# Side-chain changes in a minibinder against a polyketide cyclase

The site on this polyketide cyclase posed a mixed chemical problem: a binder had to cover greasy side chains on exposed β-strands while accommodating the polar and charged groups beside them.

Target sequence, possibly one domain of the protein: MTNDRTLSLSTVSATINAPIEKVDIADWLFHIPDAEYQRCSHAHIAAGTTTTDDGRPMSINVEMIGDAFVVQHYIGEVRQSDFCRMVSISDSISPTGRNKLQVVWELRVRKVDDQTCEFTNHIHSSAIDQTLAFLAEHGIPFEQARASRQQASHAHNQEETPKFAKSIERRALGIPTGLTNGEKQ

Starting binder, 63 residues: MEELKKEFIKHFKSEGVEEELIKKAWDDVILPTGEHLFKSKFSNAKEILFTIGRAYINFILSQ

In silico complex, binder last:
């Protein structure tokens, strides 16, 4: 499935072995310790939570996607226990140069039975005008950029989603994840 | 941010990184990211930025 500007579209699910009433996706996402984020993928570099000037929560997630060093600036548009929607105008830095793109990141959980949930990680990246200008400047066909981003994004989603599910599960069940770099008790 | 920049440069110079590369990391990722993180007075912002800087430096050196 594609539209004129879609660079990647990836959906992966994994099981959370915890009752849905103990799962809080928004709480997990905006409170995950940096060290825990790094444990969820070999490609995860750093995570930090902040607030925009107008009070909206923001998650900064730094990671490798393919050959690109990516800084995500996720603004939490929907923040519920069973659904989060985050939107970023991300910086993507590769050997070719510094680029920008939009990424919509949606996390969802649904009940499977009294003791288990299905966690779904959905990522949709799209070109913005600056993305298209960058591709044109460097002579990169859009379809080449799409194919490359899709492959890297889906592979990354396949790796991180089971580990995110385990991280969410541990938090839901009250299992300690250790101290983070910035959370001193 | 100017004081943080001095600390950032000093830190990575002490680890043997060439100053021009440290300054590139600052301009490419640390300054833009730090402007977001320090608005919230996030207590571990400096540590996160240094982690990002190390990773970016390693990324550039691997090119």
């Amino acid at each position: 499935m594609t539209n004129d500007r879609t660079l990647s579209l990836s959906t992966v699910s994994a099981t959370i072995n915890a009752p849905i009433e103990k799962v809080d996706i928004a709480d997990w996402l905006f409170h995950i310790p940096d060290a825990e984020y790094q444990r969820c993928s070999h490609a995860h570099i750093a995570a930090g939570t902040t607030t925009t000037d107008d009070g909206r929560p923001m998650s900064i997630n730094v990671e490798m996607i393919g050959d690109a060093f990516v800084v995500q600036h996720y603004i939490g548009e929907v923040r519920q226990s069973d659904f989060c929607r985050m939107v970023s105008i991300s910086d993507s830095i590769s050997p070719t140069g510094r680029n920008k793109l939009q990424v919509v990141w949606e996390l969802r959980v649904r009940k499977v039975d009294d003791q288990t949930c299905e966690f779904t990680n959905h990522i949709h990246s799209s070109a913005i005008d600056q993305t298209l200008a960058f591709l044109a400047e460097h002579g990169i066909p859009f379809e080449q950029a799409r194919a490359s981003r899709q492959q890297a994004s889906h592979a990354h989603n396949q790796e991180e989603t089971p580990k995110f599910a385990k991280s969410i599960e541990r938090r839901a069940l009250g299992i300690p994840t250790g101290l983070t770099n910035g959370e001193k008790q | 941010m100017e004081e943080l920049k001095k600390e950032f440069i000093k830190h990575f110079k002490s680890e043997g990184v060439e100053e021009e590369l440290i300054k590139k990391a600052w301009d490419d990722v640390i300054l833009p990211t730090g402007e977001h993180l320090f608005k919230s007075k996030f207590s571990n912002a400096k540590e996160i930025l240094f982690t990002i800087g190390r990773a970016y430096i390693n990324f550039i050196l691997s090119q």

All structures and binding outcomes here were computed, and none was measured.

Initially, the binder's helix 3 lay against target Ile45, Ala46, Val62, Met64, Phe69 and Ile93. Helix 2 and the following loop ran across target Gly48, Thr50, Met58 and Ile60, with Asp53 and Arg98 as charged neighbours. Each candidate was made from, and compared with, the baseline, the best design up to that point.

## Asp27Gly

Binder Asp27, in helix 2, had no persistent contact with the target. With Asp27Gly in place, predicted binding rose. Gly27 made no steady contact either, so any benefit was probably indirect. The change was carried forward.

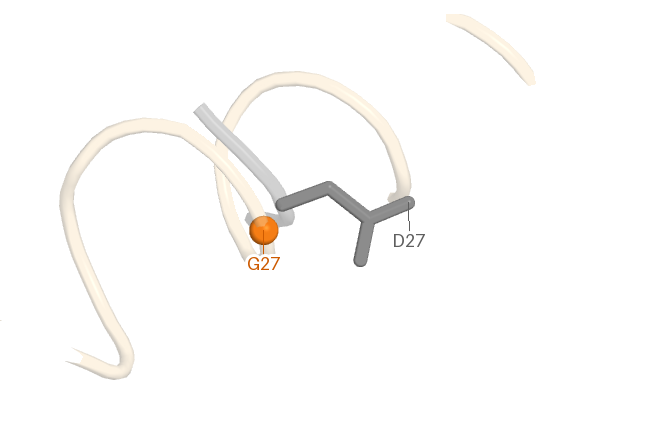
Asp27Gly, with no target residue near enough to draw; close-ups show the old side chain in gray, the new in orange and target residues in blue. Each close-up shows one of several predicted models, with close polar atoms joined by dashes; a bond that most other predictions lack is treated as absent in the text.

## Ser40Asp

Binder Ser40, in the loop after helix 2, rested on target Thr50 and made a backbone hydrogen bond to it. Adding Ser40Asp was expected to make binding weaker. Asp40 only grazed target Thr50 and Thr51, and binder His36 lost target Ile60. A larger, charged group may have fitted poorly so close to the strand. The baseline was retained.

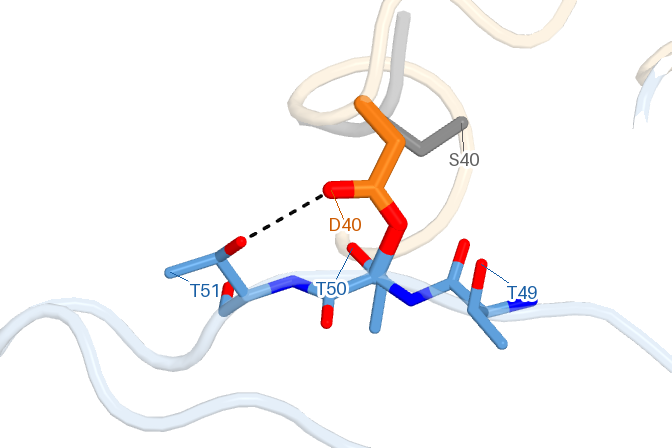
Ser40Asp with target Thr49, Thr50 and Thr51.

## Asp28Glu and Leu37Gly

In binder helix 2, Asp28 formed a backbone hydrogen bond and a salt bridge with target Arg98, while Leu37 covered target Gly48 and Ile60. The model indicated impaired binding for the pair, which was not kept.

Glu28 retained only the hydrogen bond. The pose shifted: Gly37 bonded backbone to backbone with target Asp53, and binder His36 traded target Thr50 and Ile60 for His73. Removing leucine's nonpolar bulk could explain the movement, although neither change was isolated.

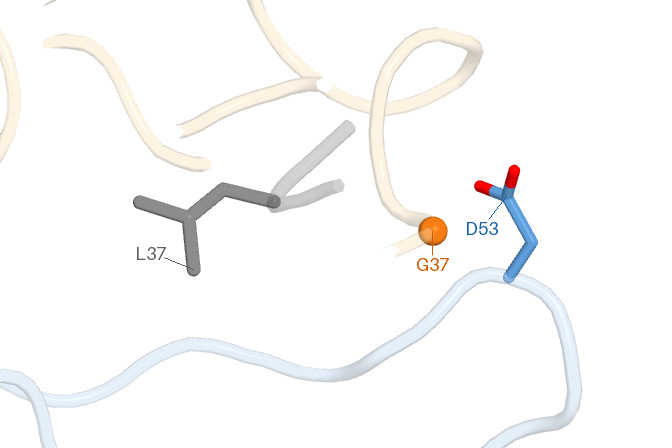
Leu37Gly with target Asp53, the old binder laid onto the new pose.

## Asp28Glu and Pro32Thr

Binder Asp28 was paired with target Arg98, which binder Pro32, also in helix 2, only brushed. With both changes in place, predicted binding fell sharply, and they were discarded. No reliable bound arrangement emerged. Proline may have shaped the helix usefully, but there were no contacts from which to judge.

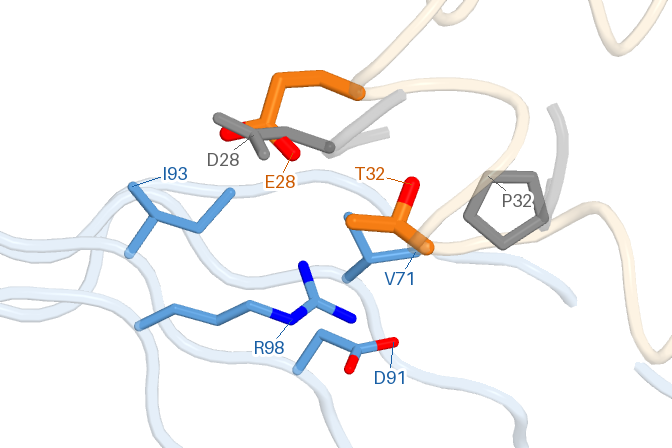
Pro32Thr and Asp28Glu with target Val71, Asp91, Ile93 and Arg98.

## Phe42Ala

In the baseline, binder loop residue Phe42 leaned against target Thr49. Adding Phe42Ala was expected to weaken binding. Ala42 had no lasting contact, suggesting that a methyl group was too short to reach the strand. The baseline stood.

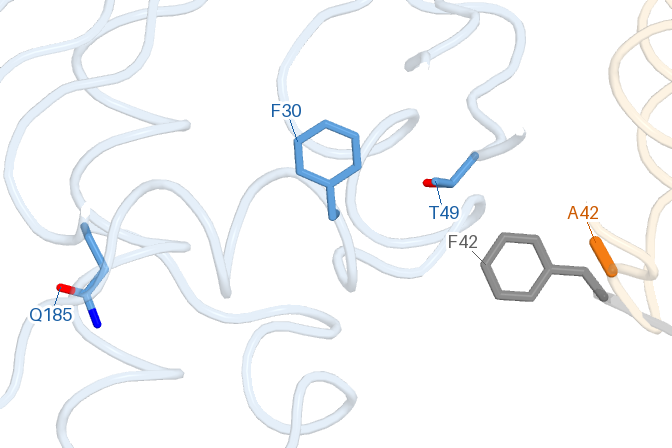
Phe42Ala with target Phe30, Thr49 and Gln185.

## Asp28Gln and Lys39Ser

Binder Asp28 and Lys39, in helix 2, formed salt bridges with target Arg98 and Asp53, respectively. The model returned greatly impaired binding for this candidate, which was dropped.

Gln28 kept the backbone hydrogen bond, but Ser39 merely skimmed target Thr50 and Thr51. Binder Leu37 also lost target Gly48, and Ser40 its bond to target Thr50. Losing both charge pairs plausibly loosened the helix, though their shares could not be separated.

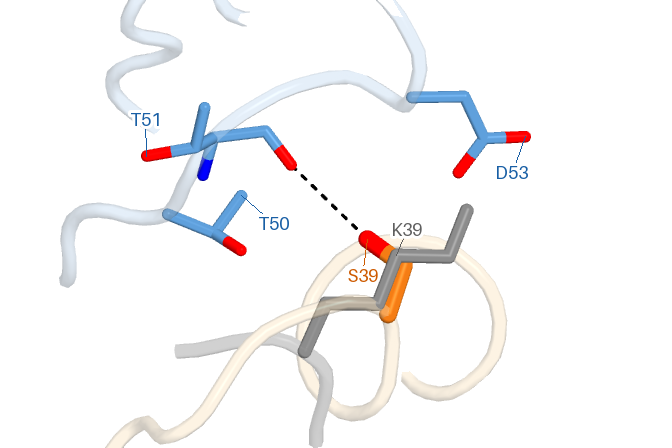
Lys39Ser with target Thr50, Thr51 and Asp53.

## Ile52Met and Tyr56Ile

In binder helix 3, Ile52 sat against target Ala46, Val62 and Phe69, and Tyr56 against target Phe69 and Ile93. With the pair in place, computed binding dropped steeply, and the baseline was kept. The model could not place the binder with confidence. Both replacements were hydrophobic, so this patch may have required particular shapes as well as nonpolar surface.

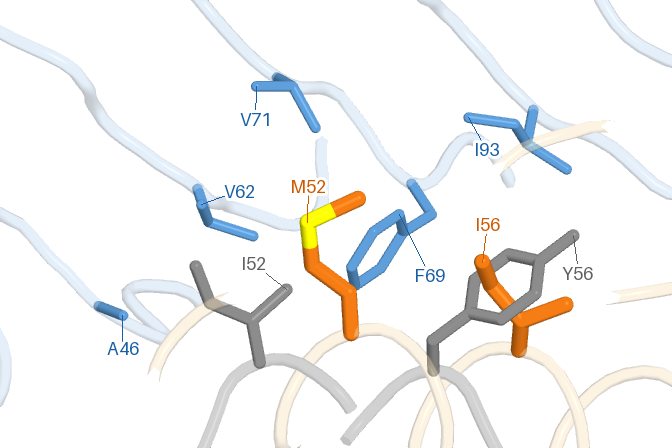
Ile52Met and Tyr56Ile with target Ala46, Val62, Phe69, Val71 and Ile93.

## Val29Ala and His36Asp

In binder helix 2, Val29 touched target Phe69, while His36 lay over target Met58 and Ile60 and made a backbone hydrogen bond to target Thr50. Adding these changes was expected to make binding much weaker, and neither was kept. No dependable pose was found. A carboxylate beside nonpolar side chains was a plausible cause, but the smaller Ala29 may have contributed.

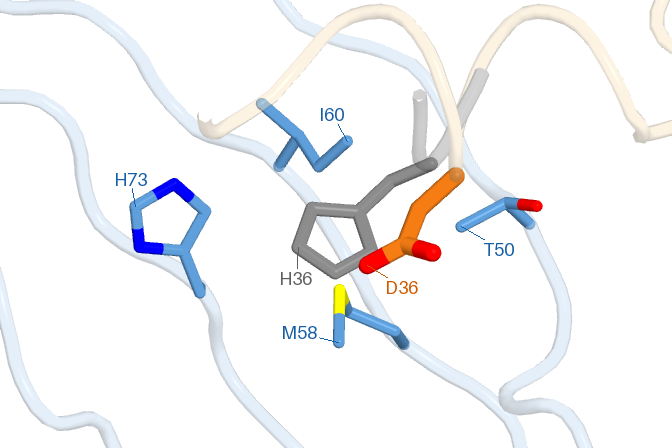
His36Asp with target Thr50, Met58, Ile60 and His73.

## Asp28Glu and Phe42Leu

Binder Asp28 engaged target Arg98, and binder Phe42 rested on target Thr49. The model indicated greatly improved binding for the pair, which became the baseline.

Leu42 settled against target Gly48 and Gly182. Glu28 kept the backbone hydrogen bond without the salt bridge. Binder Ser40 gained a hydrogen bond to the backbone of target Thr49, Ser43 reached target Lys184 and Ile48 met target Asp34, while Val29 left target Phe69. Leucine may have fitted the flat surface left by glycines better than a rigid ring, but its effect was not separated from that of Glu28.

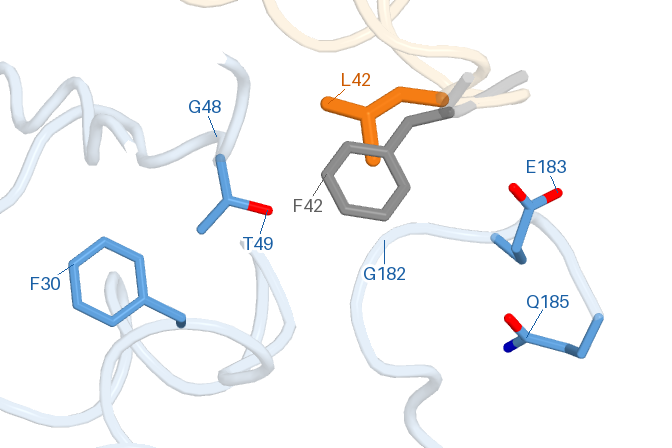
Phe42Leu with target Phe30, Gly48, Thr49, Gly182, Glu183 and Gln185.

## Ala25Val and Ser40Asn

Binder Ala25, in helix 2, had no regular target contact; binder Ser40 bonded to the backbone of target Thr49 and touched Thr50. With both changes in place, predicted binding fell markedly, and they were set aside.

Val25 remained out of contact, and Asn40 scarcely reached target Thr50. Binder His36, Leu42 and Ser43 lost target Ile60, Gly48 and Lys184, respectively. Asparagine may have displaced the loop, although valine's weaker helix preference could also have mattered.

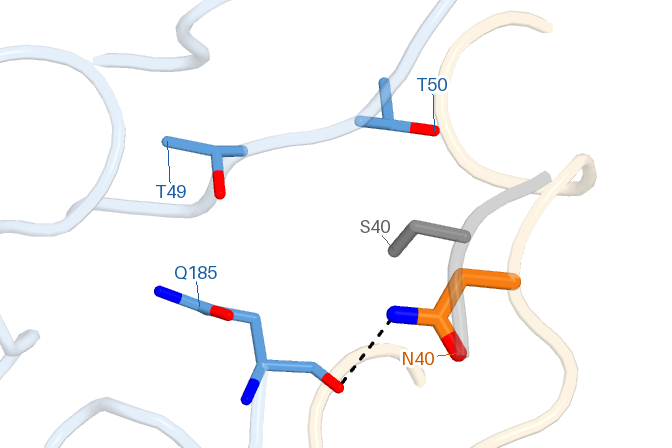
Ser40Asn with target Thr49, Thr50 and Gln185.

## Leu42Thr and Ile52Pro

Binder Leu42 covered target Gly48 and Gly182, and binder Ile52 covered target Ala46, Val62 and Phe69. Adding the pair was expected to weaken binding considerably, so the baseline stood.

The binder moved, leaving Thr42 in slight contact with target Asp53 and Pro52 against target Val71. Proline lacks the backbone NH that a helix needs and may have distorted helix 3, while threonine offered the loop less nonpolar surface.

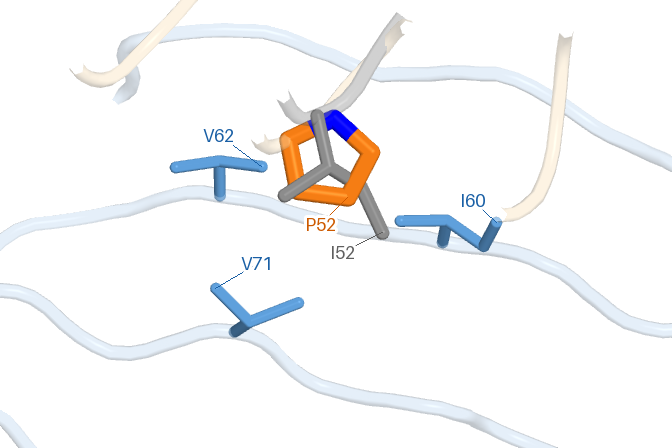
Ile52Pro with target Ile60, Val62 and Val71, the old binder laid onto the new pose.

## Ser40Asn and Leu42Gln

In the binder's loop, Ser40 engaged target Thr49 and Thr50, and Leu42 target Gly48 and Gly182. The model indicated severely impaired binding, and the changes were not kept.

Asn40 hydrogen-bonded to target Thr50 and Thr51, and Gln42 to the backbone of target Thr49. However, binder Leu37, Ser43 and Ile48 lost target Gly48, Lys184 and Asp34, respectively. The new polar bonds apparently did not compensate for the lost packing.

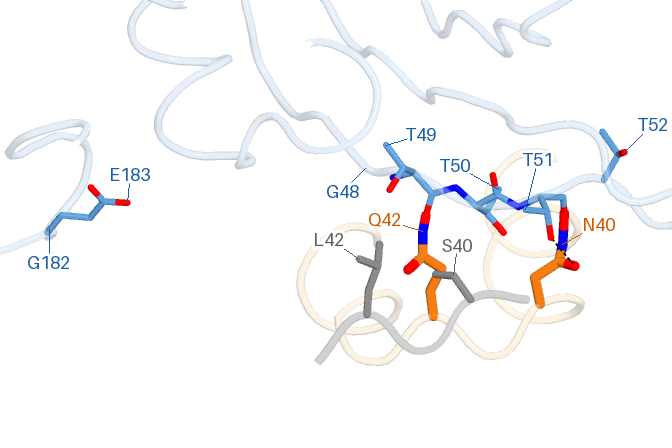
Leu42Gln and Ser40Asn with target Gly48, Thr49, Thr50, Thr51, Thr52, Gly182 and Glu183.

## Ser43Tyr and Ala55Val

Binder loop residue Ser43 touched target Lys184, and Ala55, in helix 3, sat against target Ile45 and Phe69. With these changes in place, modelled binding fell steeply, and both were dropped. Tyr43 found no stable partner, whereas Val55 kept alanine's contacts. Either larger side chain might have fitted badly; the contacts did not settle which.

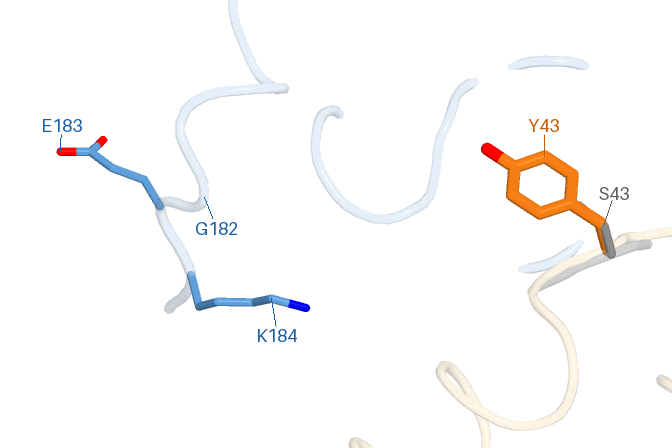
Ser43Tyr with target Gly182, Glu183 and Lys184.

## Leu37Ser

Binder Leu37, in helix 2, lay across target Gly48 and Ile60. Adding Leu37Ser was expected to make binding far weaker, and it was not kept.

Ser37 touched target Met58 and hydrogen-bonded to target His73 in a shifted pose, with binder Thr33 and His36 both leaving target Ile60. Together with the movement seen with Gly37, this suggested that leucine held the helix in register on the strands.

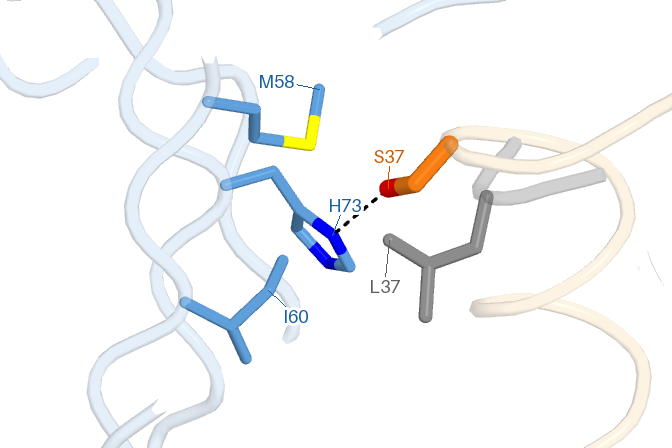
Leu37Ser with target Met58, Ile60 and His73, the old binder laid onto the new pose.

## Ser40Asn

Binder Ser40, which bonded to the backbone of target Thr49 and rested on Thr50, was here changed alone. The model indicated greatly impaired binding, leaving the baseline unchanged.

Asn40 preserved both interactions, and only the contact of binder Ser43 with target Lys184 disappeared, which hardly explained so large an effect. Asparagine nevertheless sufficed for the predicted loss and, like aspartate, may have been too large for this loop position.

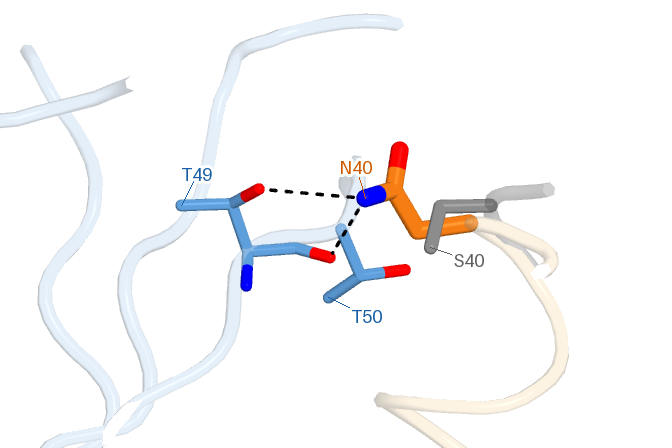
Ser40Asn with target Thr49 and Thr50.

## Gln63Trp

Gln63, the binder's C-terminal residue, touched target Pro95. With Gln63Trp in place, predicted binding stayed about level, and the change was not adopted. Trp63 contacted target Ser94 as well as Pro95, while binder Ser43 lost target Lys184. Extra surface at a probably mobile chain end seemed to offer little.

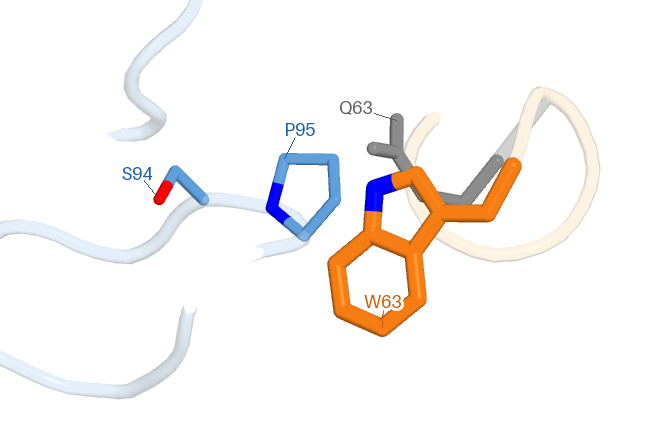
Gln63Trp with target Ser94 and Pro95.

## Final design and site preferences

The best design carried Asp27Gly, Asp28Glu and Phe42Leu. Its interface was modelled with confidence, and its predicted binding far exceeded that of the start.

Final binder: MEELKKEFIKHFKSEGVEEELIKKAWGEVILPTGEHLFKSKLSNAKEILFTIGRAYINFILSQ

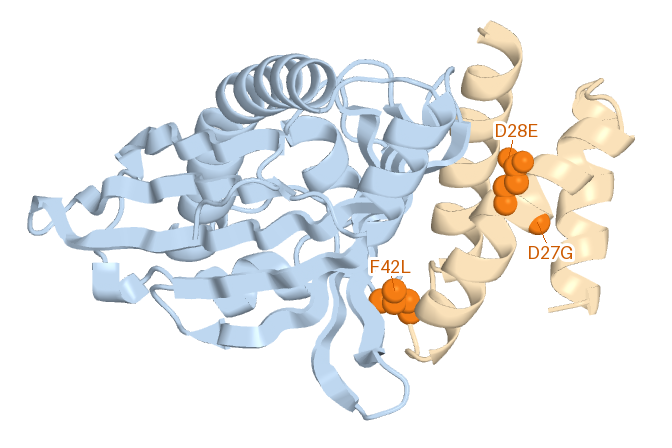
The final complex, with the target pale blue, the binder pale orange and side chains differing from the start as orange spheres.

The predictions favored nonpolar cover over the target's strands. The clearest case was binder Leu37 on target Gly48 and Ile60; Leu42, introduced alongside Glu28, suited target Gly48 and Gly182. Binder position 40 favored a small serine beside target Thr49 and Thr50.

Paired changes more tentatively supported keeping binder Ile52, Tyr56 and a small Ala55 around target Phe69, His36 over target Met58 and Ile60, and Lys39 opposite target Asp53. Binder position 28 kept its backbone bond to target Arg98 with each side chain modelled there, and the best design did without that salt bridge.

The predictions argued against small or polar replacements at binder positions 37 and 42, aspartate or asparagine at 40, and probably proline within helix 3. New hydrogen bonds that came at the expense of existing packing were not favored.